A site that mixes exposed hydrocarbon with charges of both signs poses a double problem: a binder must cover the nonpolar surface without leaving charged groups stripped of water and unpaired. Here the site is a largely helical surface of an archaeal metal-dependent transcriptional regulator, and the binder is a nanobody.

The target sequence is: MTNPEKLHVEQKHKISTEMYLKIIFLLKEETGEDPKPVDVVKELGISKGSVSEMLKKLVDEGYIQYESYGKITLTDKGLEHAKNVVRKYLVIKHFLKDILKISPETVHDEACNLEHAFSDESIAKLNILLKLMEKGL

The starting nanobody is: EVQLVESGGGLVQAGESLRLSCAASGSTRVIYLMGWYRQPPGKQREGVAAIDRYDDTYYAESVKGRFAISKANAKNTVYLQMNSLRPEDTAVYYCKVWKPGNSYWGQGTQVTVSS

Co-folded model of the target and the binder:
Amino acid sequence: MTNPEKLHVEQKHKISTEMYLKIIFLLKEETGEDPKPVDVVKELGISKGSVSEMLKKLVDEGYIQYESYGKITLTDKGLEHAKNVVRKYLVIKHFLKDILKISPETVHDEACNLEHAFSDESIAKLNILLKLMEKGL
Amino acid sequence: EVQLVESGGGLVQAGESLRLSCAASGSTRVIYLMGWYRQPPGKQREGVAAIDRYDDTYYAESVKGRFAISKANAKNTVYLQMNSLRPEDTAVYYCKVWKPGNSYWGQGTQVTVSS
Repeated sequence: MTNPEKLHVEQKHKISTEMYLKIIFLLKEETGEDPKPVDVVKELGISKGSVSEMLKKLVDEGYIQYESYGKITLTDKGLEHAKNVVRKYLVIKHFLKDILKISPETVHDEACNLEHAFSDESIAKLNILLKLMEKGL
Repeated sequence: EVQLVESGGGLVQAGESLRLSCAASGSTRVIYLMGWYRQPPGKQREGVAAIDRYDDTYYAESVKGRFAISKANAKNTVYLQMNSLRPEDTAVYYCKVWKPGNSYWGQGTQVTVSS
């Protein structure tokens, strides 16, 4: 059985990893250019020191590469992880919006939180259920 | 920091149309959702319509089929096309955008529909 404090720390790191990878991916998608650390600081609204520390961990874990010019590049591992987080968001959004008919502000907020909590298997099964419900609606 | 400027409000007669615009400036990257709220005289602010970064739309039941939301990503602008206006649509209309961790409001634009 996992120590509750250790599980909390591990969940925080997982959530931070997913948030960083997602923001890096979305910035690249929008602009066509790899973002710099300052862009991440600006978009997450957290201290420069916290961003610097986390980016070092993401390099060590093989999710990103730093270039000598300060650009952040997603590795294949990082890109796959970011895309998976976005996919979870989209499935959860469809459920909250189209099945539960939740207001748009709440849909966005809850999908952003729940994307970190659902396993790949749970999302895949939820997506199958949603497709079946669309045929019956 | 995001600044929102609404425009396109005014006085119209029932059955007419208006198009509202909301231009976002400042830190406009990674906007998840843009939308419109309204506050009728003497009532609480209520959601009207929204569009997310994936182009999915949301509408209040009272405006479905009459109002259409759209956006121009290159201009960071959201539009609300309001057709078949009714006196009960009279309100101050507010633009709102959602970013990770924060949301921002515009100053509002008055729409008045006379009978």

All structures are computed, and the binding effects are predicted from them rather than measured. Numbering is sequential along each chain and follows no antibody scheme. Each candidate alters the best binder so far, called the reference, and is compared with it.

The first candidate, Y32D, replaces a CDR1 tyrosine that hydrogen-bonds to target K22 and rests against L26 and H108. The predicted hold on the target is looser. Aspartate keeps only the H108 contact, and although nearby binder residues gain hydrogen bonds, those to target E30 and E105 disappear. The short side chain probably cannot span the surface that the ring covers here.

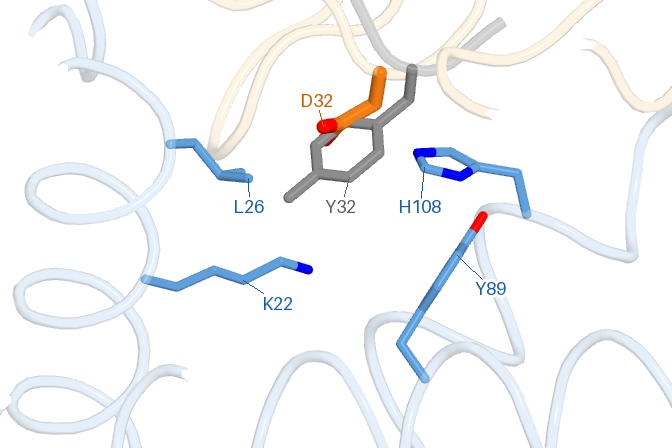
Y32D beside target K22, L26 and H108, with the old side chain gray, the new one orange and target residues blue. Dashes in these pictures mark polar contacts in a single prediction; the text goes by what most predictions agree on, which may be fewer bonds.

V30H alters a CDR1 valine that lies against target I23, L26 and L27 while its backbone bonds to E30. This variant is predicted to bind far worse. No reliable pose emerges, but a polar imidazole plausibly suits this aliphatic patch poorly.

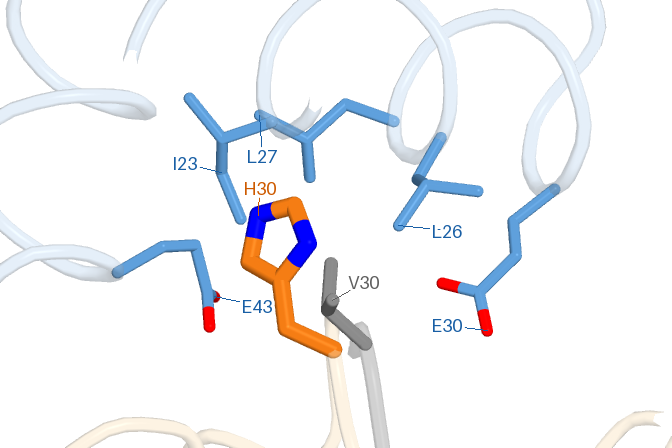
V30H, laid onto the reference pose, near target I23, L26 and L27.

In CDR2, Y54M removes a ring that sits on target Y89 and L90. The computed effect is unfavorable for binding. Methionine keeps Y89 but trades L90 for L26, and CDR1 loses some nonpolar contacts. A flexible chain may seat this loop less well than a flat ring.

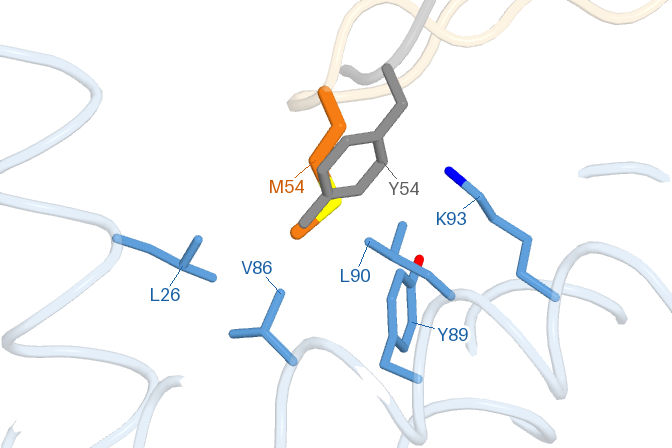
Y54M with target L26, Y89 and L90.

Y58D changes another CDR2 tyrosine, which covers target K97, P104 and V107. It is a predicted setback for binding. The complex cannot be modelled with confidence, so lost nonpolar coverage is only a likely explanation.

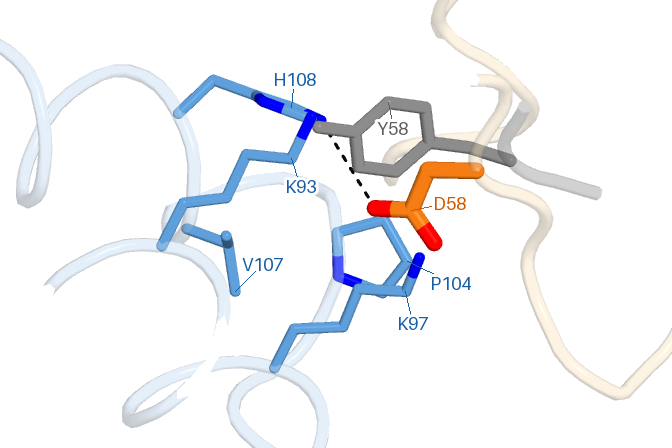
Y58D with target K97, P104 and V107.

W98R replaces the CDR3 tryptophan lying against target E105 and H108. The modelled hold is tighter. Arginine gives up H108 but stays against E105 and forms salt bridges with E105 and D109, suggesting that this acidic patch prefers a complementary charge to an aromatic cover. Elsewhere, binder Y32 loses its hydrogen bond to target K22. This candidate becomes the reference.

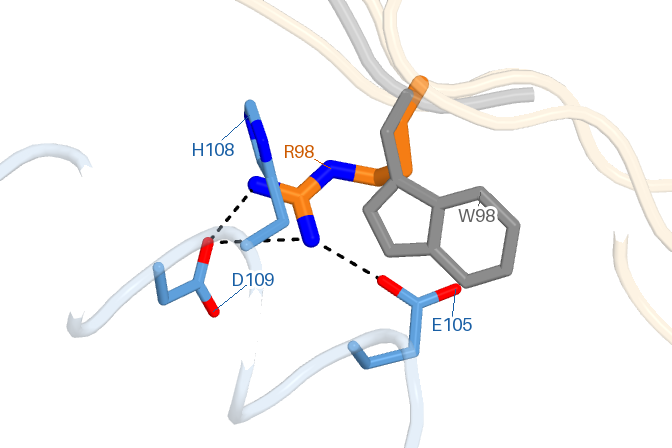
W98R with target E105, H108 and D109.

In T28N+L33P+Y58R, the original threonine only grazes target E30, the leucine touches P104 and E105, and the tyrosine touches K97 and P104. The variant is expected to bind far worse. It yields no dependable pose; proline might distort CDR1, or the ring might be missed, but these effects cannot be separated.

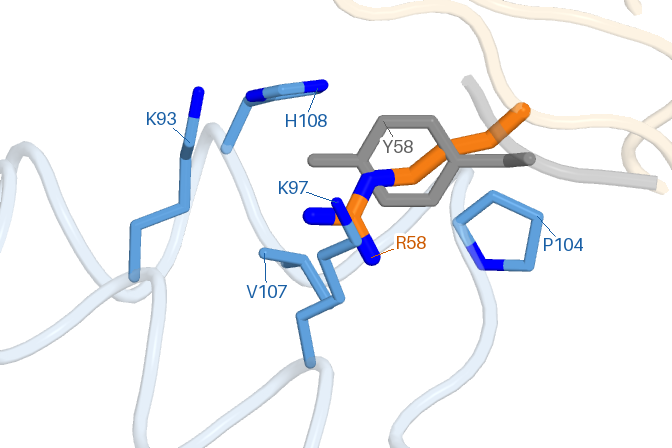
Y58R with target K93, K97 and P104.

V30L enlarges the valine that meets target I23, L26 and L27. The predicted effect is favorable for binding. Leucine contacts L26, L27 and E43 and preserves the backbone bond to E30, while binder Y32 parts from target L26. A longer aliphatic chain probably fills the patch better. V30L joins W98R in the reference.

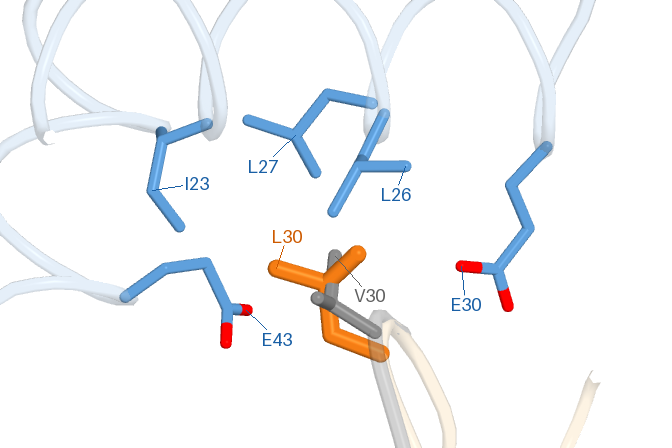
V30L with target L26, L27, E30 and E43.

Y58R, now alone, replaces the ring resting on target K97 and P104. It is a large setback for predicted binding. Arginine retains P104 and hydrogen-bonds to the backbone of target I102, but binder D56 and T57 lose contact with K97. A positive charge beside that lysine may unsettle the loop.

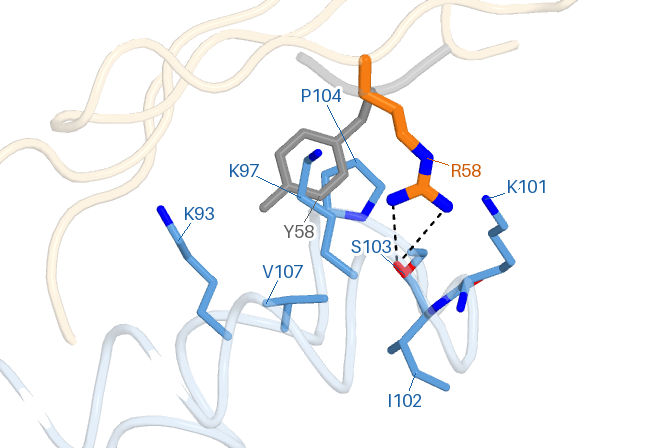
Y58R with target K97, I102 and P104.

S27R+D52E+Y54F changes a serine that skims target K42, an aspartate paired with K93, and the tyrosine on Y89 and L90. The computed hold is far looser. Yet arginine bonds to the K42 backbone, glutamate keeps the salt bridge, and phenylalanine adds target V86. Binder L33 and K96 do lose touch with target E105, but the contacts hardly explain so large a decline.

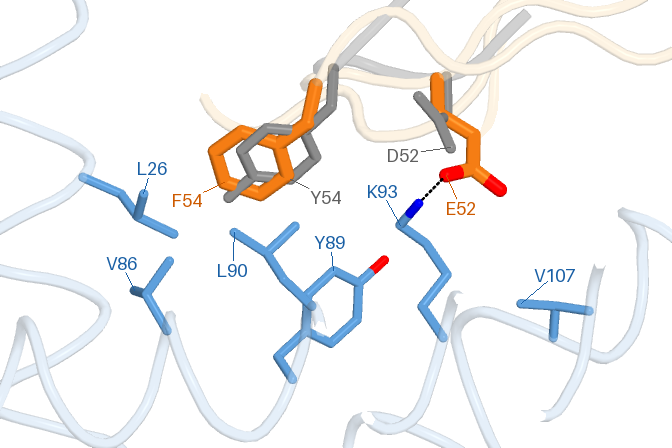
Y54F and D52E with target V86, Y89, L90 and K93.

S27D+Y32H+Y54L involves the same serine near target K42, the tyrosine now touching only H108, and the tyrosine on Y89 and L90. This variant is predicted to bind far worse. Histidine gains a hydrogen bond to H108, but aspartate approaches the like charge of target E43, and leucine scarcely reaches L90 and K93. Repulsion and lost packing may both contribute.

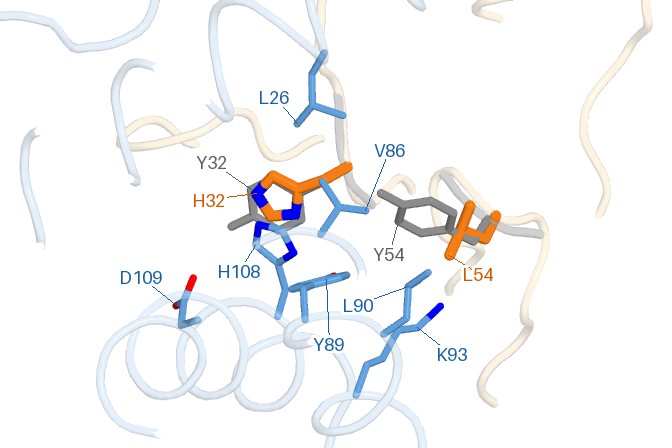
Y54L and Y32H with target Y89, L90, K93 and H108.

Y32D is next made in the current reference, where the tyrosine's only partner is target H108. The computed effect is roughly neutral for binding, and the change is not kept. Aspartate both touches H108 and hydrogen-bonds to it. The change probably costs less than before because the ring has already lost its contacts with target K22 and L26.

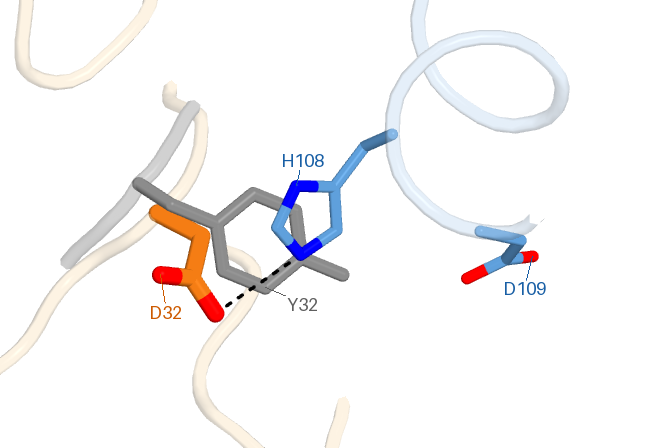
Y32D with target H108 and D109.

Y32F+L33S+R98Y alters the tyrosine on target H108, the leucine on P104 and E105, and the arginine paired with E105 and D109. The combination is a large predicted setback. Phenylalanine shifts to target L26, Y89 and C112, serine merely brushes H108, and the new tyrosine meets H108 and D109 without salt bridges. Lost charge pairing and lost leucine packing are both plausible causes.

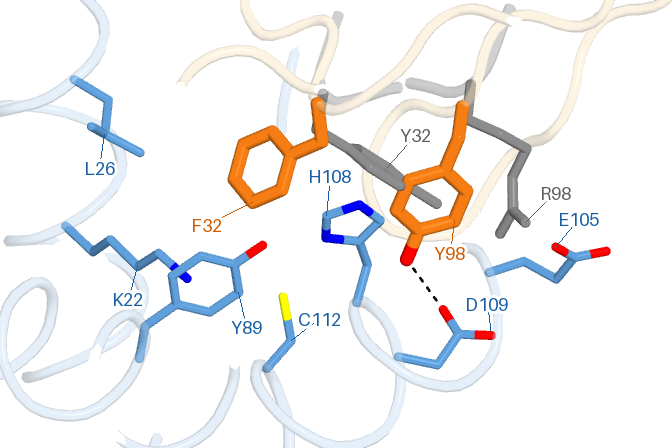
Y32F and R98Y with target L26, Y89, H108 and D109.

R29L+Y32D+T57P replaces an arginine that touches target T31 and pairs with D39, the tyrosine on H108, and a threonine whose backbone bonds to K97. The predicted hold is tighter. Leucine forfeits the salt bridge but lies against target L27, T31 and E43, with a backbone bond to E43. Aspartate bonds to H108, proline preserves the K97 bond, and binder P100 reaches target L44. Since Y32D alone is about neutral, better packing by leucine or stiffening by proline may be responsible, though neither is isolated. All three changes enter the reference.

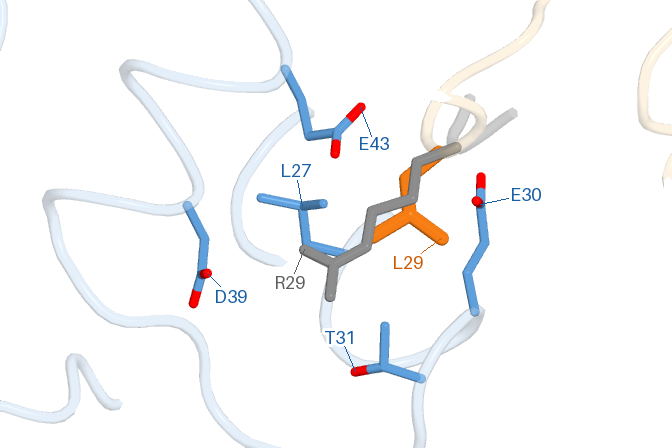
R29L with target L27, T31, D39 and E43.

Y58A truncates the tyrosine, which in this reference covers target K97, P104 and V107. The variant is expected to bind worse. Alanine still meets K97 and P104 but not V107, and binder D32 loses target H108. Despite some new contacts elsewhere, a methyl group seems too small to stand in for the ring.

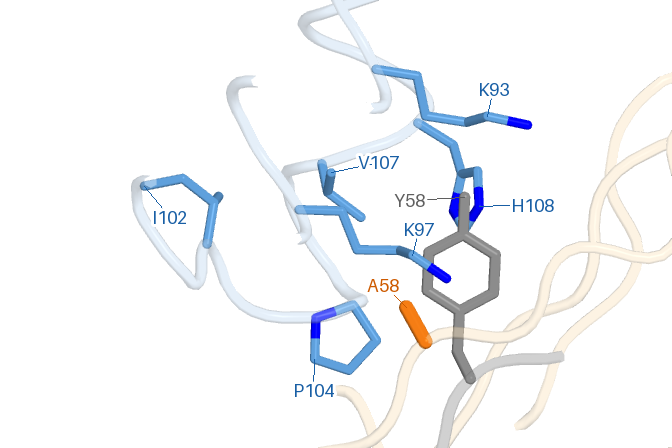
Y58A with target K97, P104, V107 and H108.

D52E+Y54R+D56N changes the CDR2 aspartates paired with target K93 and the tyrosine on Y89 and L90. The computed effect is strongly unfavorable for binding. No trustworthy pose is available, but removing an acid and adding a base near K93, while sacrificing the ring, could undermine both attraction and packing.

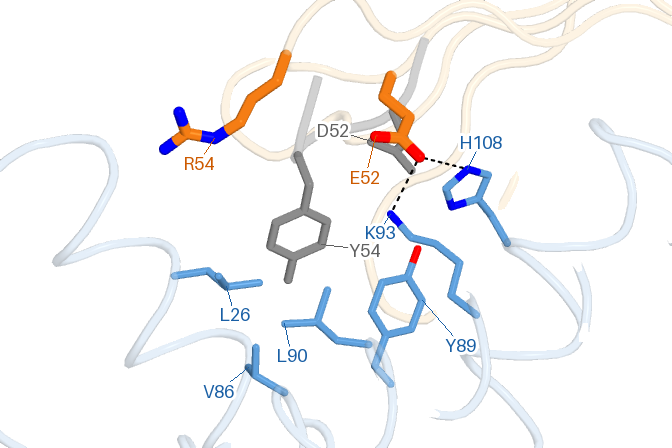
D52E and Y54R with target Y89, L90 and K93.

The best design overall is therefore R29L+V30L+Y32D+T57P+W98R. Its interface is modelled with confidence, and it is predicted to bind far better than the starting nanobody.

Its sequence is: EVQLVESGGGLVQAGESLRLSCAASGSTLLIDLMGWYRQPPGKQREGVAAIDRYDDPYYAESVKGRFAISKANAKNTVYLQMNSLRPEDTAVYYCKVRKPGNSYWGQGTQVTVSS

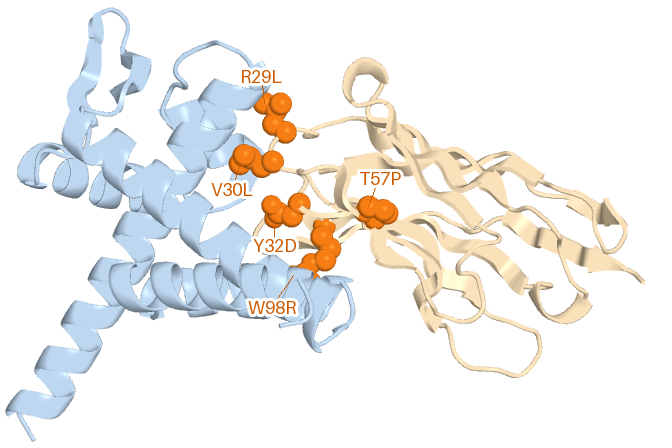
The final complex, with the target pale blue, the binder pale orange and side chains that differ from the start as orange spheres.

For this target, the predictions favor aliphatic CDR1 side chains over the patch around target L26 and L27: leucine at binder position 30 and, less certainly, at 29. They favor arginine at binder position 98, facing target E105 and D109. In CDR2 they favor tyrosine at 54, against target Y89 and L90, and at 58, against K97, P104 and V107. The best design also keeps binder L33 on target P104 and binder D52 and D56 beside target K93, although none of these is varied alone. Binder position 32 accepts aspartate in a background where tyrosine touches only target H108, and position 57 accepts proline. The predictions argue against histidine at binder position 30, against small, flexible or charged substitutes for the tyrosines at 54 and 58, and, more tentatively, against placing like charges near target E43, K93 or K97.